The starting design was a 116-residue nanobody (VHH) that sat against a largely helical surface of a STAS/SEC14 domain-containing protein from Maricaulis. All structures and changes in binding described here were computed, and none was checked by measurement.

Target sequence: MAIGLEIDESRSLMIWTYFPGRQTAEEFRDHFATLAELSELVHKCRHLMIVYNRGVDISDMDAAAMDRMQAHLAEEGATLFGADGISYTAFVCPDKINKLAIEHFMHRSTVKPLGDFEIFDFRDEADAWLATRD

Starting nanobody: QVQLQESGGGLVQAGGSLRLSCAASGNTFIIIVTGWYRQAPGKEREFVAGIGAYSTVYADSVKGRFTISRDNAKNTVYLQMNSLKPEDTAVYYCAALDSETFRYYWGQGTQVTVSS

Computed backbone of the complex, before any changes:
């Protein structure tokens, strides 16, 4: 499944959406290629929301592609997001096991290309949290 | 490869308690998340409880009655089930998420039967 991308310039926010189904290496590469094509808009974003829709399971993701994506973010974050980068990332994840997995992966990184993060059950909670940042 | 072995299931009266164990073994493994799921006959498997490096989570139907915990020395995760109800009757499976492959490893299941 392709990764959804929305940009809300008025909130300096970009939104990535995962849908149910297998996430492939090609879909991750296409997503980052799109970010690069939209770099002027992406570099204005200081906030990120990452939405895991109902039915998304982390085991449906290609682990090798996720590893390459994490390495790419760690190595290329300033190129992807601009020199100021992403300050805050809100995860929207209703699935309990996915929340525990996200928590682990976000805490183990020594490089924070996605800034500070918080994990929510519902999008309106994430919207409220981001509204109080910066 | 990781192997998971559940134990502690059985027959118990309503209002009673059981403690399930999920022992992990294997030559090399890194497990970051362990969860308990259950499946009653003719129903979909449902999440019960999970434990990660930093927090625990519970299904609403078991919150306050069940407690998940870990003994790192024994490589074992426990599910303490108190105030059991007939609707808790199911096969209970443990599952572990491998941090390197994103695969779930599943145990064979242990039967829990709660009689009226």
């Amino acid at each position: 499944m392709a990764i959804g991308l929305e940009i809300d310039e008025s909130r300096s926010l970009m939104i990535w959406t995962y849908f149910p189904g297998r996430q492939t290496a090609e879909e991750f590469r296409d997503h980052f290629a799109t970010l690069a094509e939209l770099s002027e808009l992406v570099h204005k974003c200081r906030h990120l929301m990452i939405v895991y829709n109902r039915g998304v399971d982390i085991s449906d993701m290609d682990a090798a592609a996720m590893d390459r994506m994490q390495a790419h973010l760690a190595e290329e974050g300033a190129t992807l997001f601009g020199a100021d980068g992403i300050s805050y990332t809100a995860f929207v994840c209703p699935d309990k096991i996915n929340k525990l997995a996200i928590e682990h992966f976000m805490h183990r990184s020594t490089v924070k290309p996605l800034g500070d993060f918080e994990i929510f059950d519902f999008r309106d909670e994430a919207d409220a949290w981001l509204a109080t940042r910066d | 490869q990781v192997q998971l072995q559940e134990s502690g299931g059985g027959l118990v009266q309503a209002g009673g308690s059981l403690r399930l164990s999920c022992a992990a073994s294997g030559n090399t493994f890194i497990i970051i998340v362990t969860g308990w799921y259950r499946q009653a006959p003719g129903k979909e498997r449902e999440f019960v409880a999970g434990i990660g490096a930093y927090s625990t989570v519970y299904a609403d139907s078991v919150k306050g009655r069940f407690t998940i915990s870990r003994d790192n020395a024994k490589n074992t995760v426990y599910l303490q089930m108190n105030s059991l109800k007939p609707e808790d009757t199911a096969v209970y499976y443990c599952a572990a998420l491998d941090s390197e492959t994103f695969r779930y490893y599943w145990g064979q299941g242990t039967q829990v039967t709660v009689s009226s």

Residues were numbered sequentially along each chain, not by an antibody scheme. In CDR1, Ile32 lay against target His104 and Phe105, and Val33 against target Ile97 and Leu100. In CDR2, Tyr54, Ser55 and Val57 lined the target stretch from Lys96 to His107. In CDR3, Leu97, Phe102 and Tyr104 together covered target Ile58, Ser59, Ala63, Met66, Ile97 and Phe105. Framework residues Tyr37 and Phe47 also met target Ile97.

Each mutant was made from, and compared with, the best design so far, called the parent. The first carried Ser55Ile in CDR2, where the serine had formed a hydrogen bond to target Glu103. The calculation strongly disfavored it, and the starting design remained the parent. The mutant could not be placed reliably on the target, so its contacts were unknown. Losing the hydroxyl and setting a branched, nonpolar group beside a carboxylate may both have been costly.

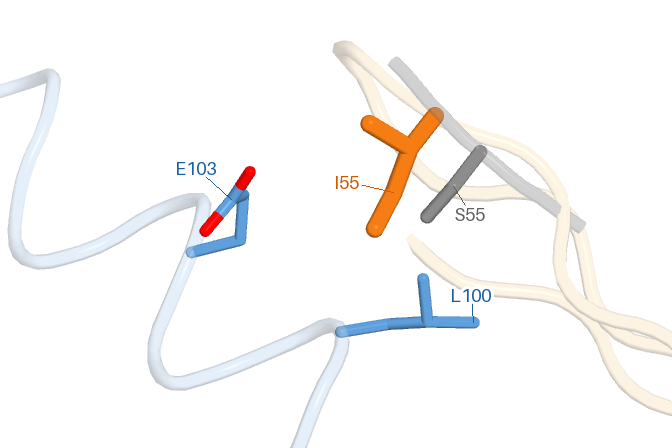
Ser55Ile near target Leu100 and Glu103, with the old side chain in gray, the new one in orange and target residues in blue. Here and below, any dashes link polar atoms that lie close in one sampled model; a bond that most other predictions lack is treated as absent in the text.

Ser55Gly removed the same side chain, and with it the hydroxyl that bonded to target Glu103. This replacement was predicted to weaken binding greatly, and again no dependable model of the complex emerged. Because glycine adds no bulk, the missing hydrogen bond was the simplest explanation common to both mutants.

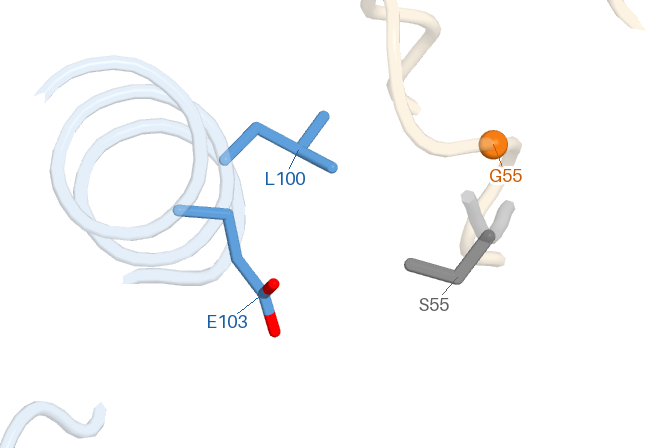
Ser55Gly beside target Leu100 and Glu103.

Ala53Ser/Glu100Val changed two lightly engaged positions. Ala53 in CDR2 had grazed target His104, and Glu100 in CDR3 had made marginal contact with target Ala63 and Asp67. The pair was favored by the calculation and became the parent. Ser53 formed a hydrogen bond to His104, Val100 only brushed Ala63, and binder Val33 gained contact with target Ala101. The new bond could have helped, as could removing a negative charge near Asp67, but neither replacement was made alone.

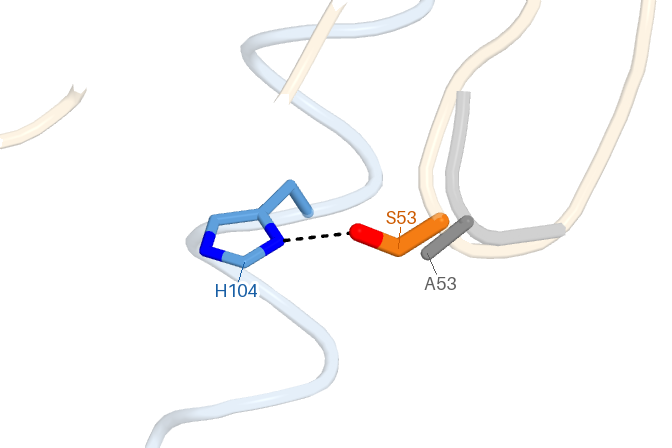
The Ala53Ser replacement next to target His104.

Val57Glu put an acidic side chain in CDR2, where valine had rested against target Lys96 and Leu100. It was predicted to strengthen binding and was carried forward. Glu57 kept those contacts, also reached target Lys99, and formed salt bridges with both lysines. Glutamate probably suited the site because its methylene groups could lie along the leucine while its carboxylate met the positive charges.

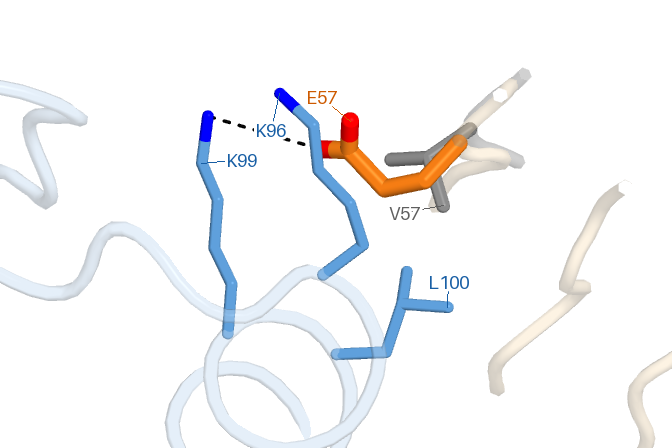
Val57Glu with target Lys96, Lys99 and Leu100.

Glu57Met exchanged that glutamate, which touched target Leu100 and paired with Lys96 and Lys99, for an uncharged side chain of similar length. The calculation disfavored the mutant, and Glu57 stayed. Methionine reached the same target residues, and binder Tyr104 picked up a contact with target Ile58, but the salt bridges were gone. This suggested that charge mattered here beyond simply filling the space.

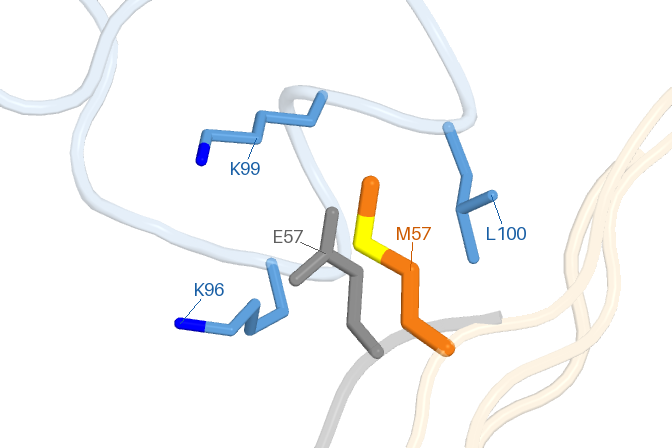
Glu57Met among target Lys96, Lys99 and Leu100.

In CDR3, Tyr104Met replaced an aromatic ring that had lain against target Ser59 and Ile97. Predicted binding was essentially unchanged, and the parent was kept. Met104 made no persistent contact with the target, so the tyrosine's contacts appeared to contribute little in this parent.

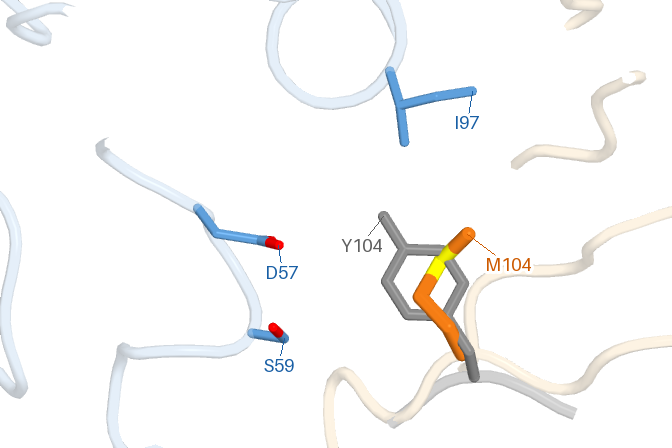
Tyr104Met shown with target Asp57, Ser59 and Ile97.

Glu57Asp kept the negative charge but shortened by one methylene the side chain that spanned target Lys96, Lys99 and Leu100. Binding was predicted to weaken, and the replacement was dropped. Asp57 still touched Lys96 and formed a salt bridge with it, but no longer met Lys99 or Leu100. The position seemed to need reach as well as charge.

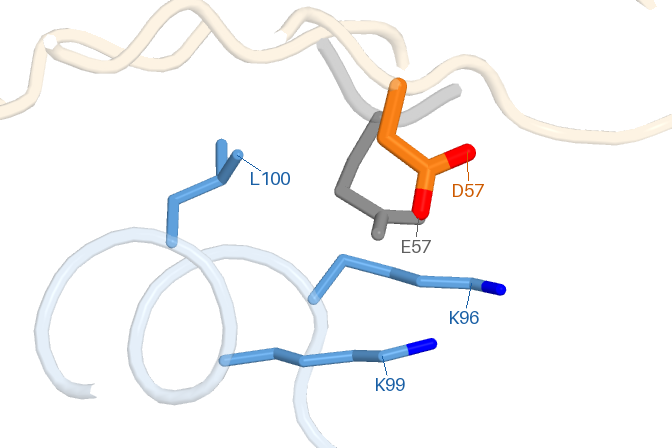
Glu57Asp alongside target Lys96, Lys99 and Leu100.

With Glu57Ile, a branched hydrophobic residue took the place of the glutamate that bridged target Lys96 and Lys99 and rested on Leu100. This mutant was disfavored by the calculation. Isoleucine contacted the same residues but could not pair with the lysines. Taken together, valine, methionine, aspartate and isoleucine pointed to a long acidic side chain as the best match among those tried.

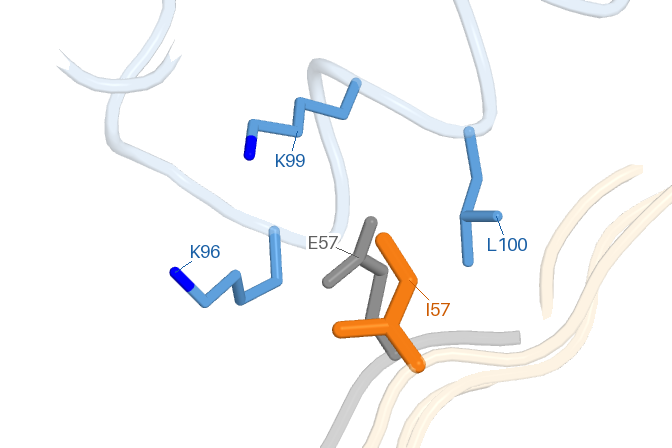
Glu57Ile facing target Lys96, Lys99 and Leu100.

Ser53Gln introduced a longer polar side chain at the CDR2 position that was hydrogen-bonded to target His104. The calculation was indifferent to the change, and Ser53 was retained. Gln53 made only glancing contact with the histidine. That the bond could be lost without evident cost cast doubt on it as the source of the earlier gain from Ala53Ser/Glu100Val.

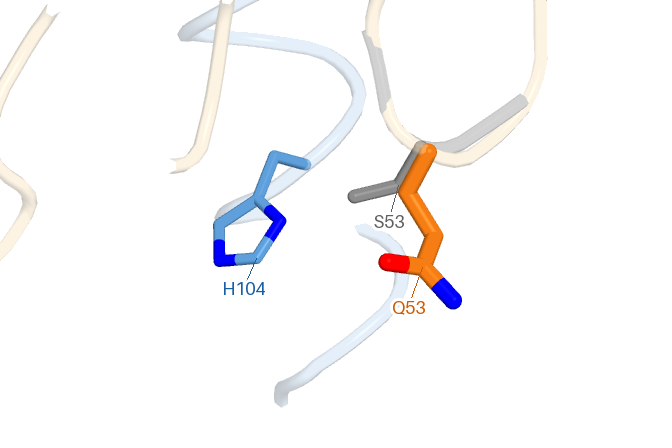
Ser53Gln next to target His104.

Ser99Gly removed a small CDR3 side chain at a position that had only skimmed target Phe105. The calculation favored this mutant, which became the new parent. Gly99 was just as marginal a neighbor of Phe105, so its contacts did not explain the gain. Glycine may have let the loop adopt a backbone shape less accessible to serine.

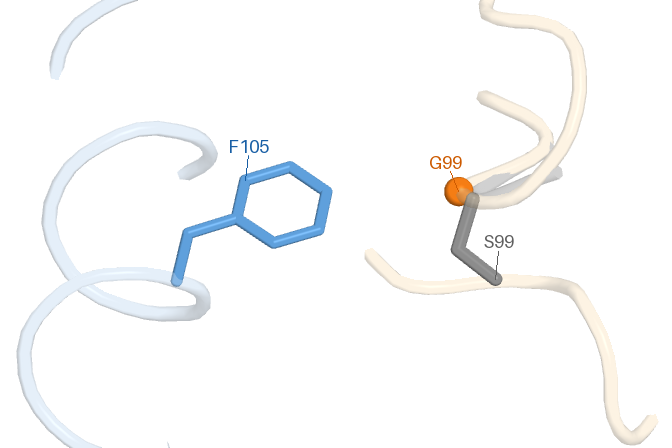
Ser99Gly beside target Phe105.

Ile32Val/Phe102Asp altered CDR1 and CDR3 together. In the parent, Ile32 touched target Ala101, His104 and Phe105, while Phe102 sat among target Ile58, Met61, Ala63, Met66 and Phe105. The combination was predicted to weaken binding sharply and was not kept. Val32 retained only His104. Asp102 met Ala63 and Phe105 and formed a salt bridge with target Arg108, while binder Val33, Tyr54 and Leu97 lost contact with target Ala101, His104 and Ile58, respectively. The new ion pair apparently could not make up for the lost nonpolar packing, although the cost could not be divided between the replacements.

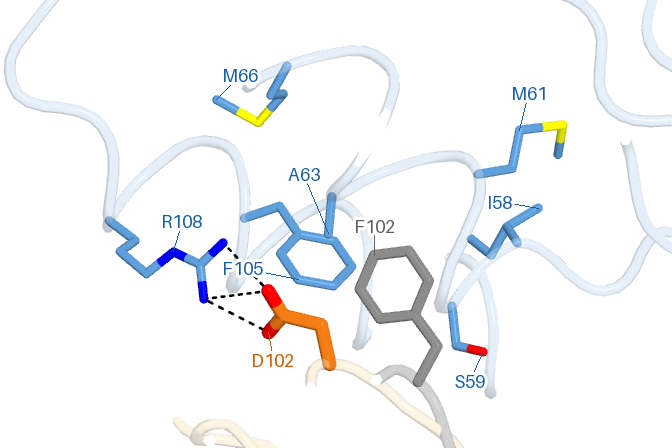
The Phe102Asp replacement with target Ile58, Met61, Ala63, Met66, Phe105 and Arg108.

Leu97Ala cut back a CDR3 side chain that had leaned on target Ile58. It was strongly disfavored by the calculation, leaving the parent in place. Ala97 had no lasting contact with the target. A methyl group was presumably too short to reach the isoleucine and may have left a gap in the hydrophobic part of the interface.

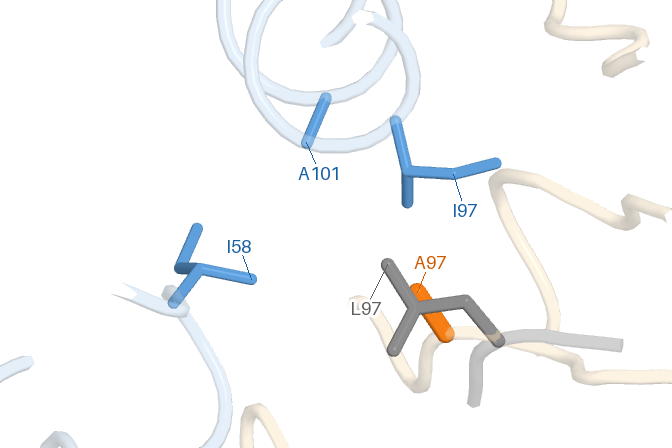
Leu97Ala near target Ile58, Ile97 and Ala101.

Gly50Thr/Phe102Leu added a side chain in CDR2, where glycine had lightly touched target Leu100, and replaced the ring lodged among target Ile58, Met61, Ala63, Met66 and Phe105. A large weakening of binding was predicted, and the mutant was set aside. Its position on the target was too uncertain for contacts to be assigned. Threonine may have crowded the interface, or leucine may have filled the ring's site poorly, but these possibilities were not separated.

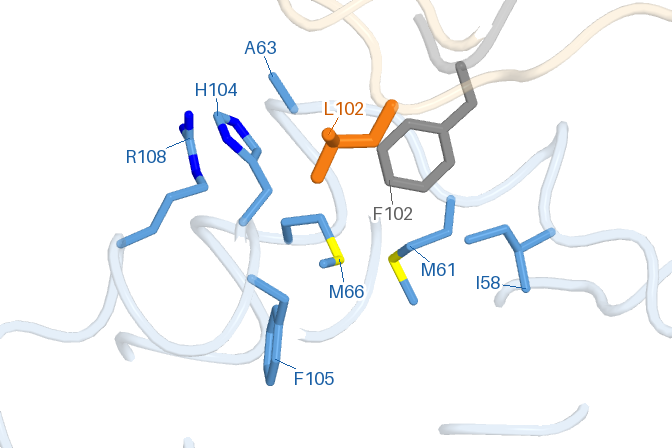
The Phe102Leu replacement amid target Ile58, Met61, Ala63, Met66 and Phe105.

Phe102Gln was a single replacement of the same ring, offering a neutral amide to target Ile58, Met61, Ala63, Met66 and Phe105. The calculation disfavored it by a wide margin. Gln102 held on to Ala63 alone. Binder Ile32 lost target Ala101 and binder Leu97 lost target Ile58, while new contacts arose between binder Tyr37 and target Ile97 and between binder Tyr104 and target Asp57. This mutant isolated the importance of Phe102, most likely because a flexible polar side chain matched the nonpolar patch poorly.

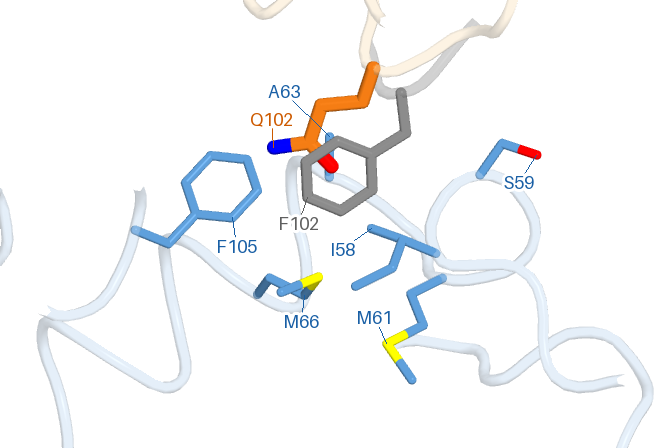
Phe102Gln with target Ile58, Met61, Ala63, Met66 and Phe105.

Ile32Phe enlarged the CDR1 residue that fitted against target Ala101, His104 and Phe105. Binding was predicted to weaken substantially, and isoleucine was kept. Despite its size, Phe32 contacted only His104, although binder Tyr37 gained contact with target Ile97. Since the smaller valine had lost the same partners in its double mutant, the site probably depended on the shape of isoleucine and not on hydrophobicity alone.

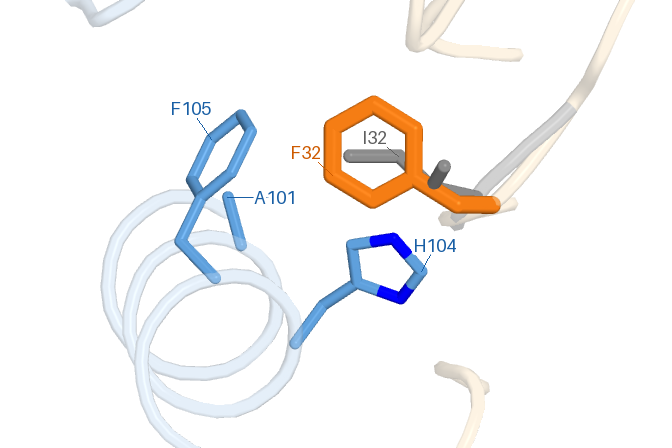
Ile32Phe beside target Ala101, His104 and Phe105.

The best design overall was Ala53Ser/Val57Glu/Ser99Gly/Glu100Val, which the calculation strongly favored over the starting nanobody and whose interface was modelled with confidence.

Final nanobody: QVQLQESGGGLVQAGGSLRLSCAASGNTFIIIVTGWYRQAPGKEREFVAGIGSYSTEYADSVKGRFTISRDNAKNTVYLQMNSLKPEDTAVYYCAALDGVTFRYYWGQGTQVTVSS

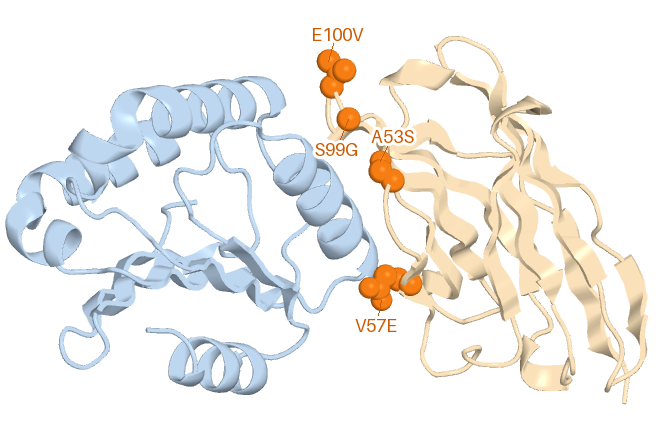
The whole final complex, with the target in pale blue, the binder in pale orange and the side chains that differ from the start as orange spheres.

Against this target, the predictions favored a closely fitted hydrophobic center supported by specific polar contacts. The center called for an aromatic ring at binder position 102, among target Ile58, Met61, Ala63, Met66 and Phe105, a leucine at 97 to reach target Ile58, and an isoleucine at 32 against target Ala101, His104 and Phe105. Binder Val33, Phe47 and Tyr54 also lined the interface but were never varied. In CDR2, the preferred residues were serine at 55, hydrogen-bonded to target Glu103, and glutamate at 57, long enough to pair with target Lys96 and Lys99. Glycine was favored over serine at binder position 99, whereas positions 53 and 104 each tolerated a replacement that gave up contacts, and the separate effect of binder Val100 remained unknown. The predictions argued against removing the hydroxyl at 55, using an uncharged or shorter residue at 57, truncating Leu97, placing an aromatic ring at 32, or putting a polar side chain in place of Phe102.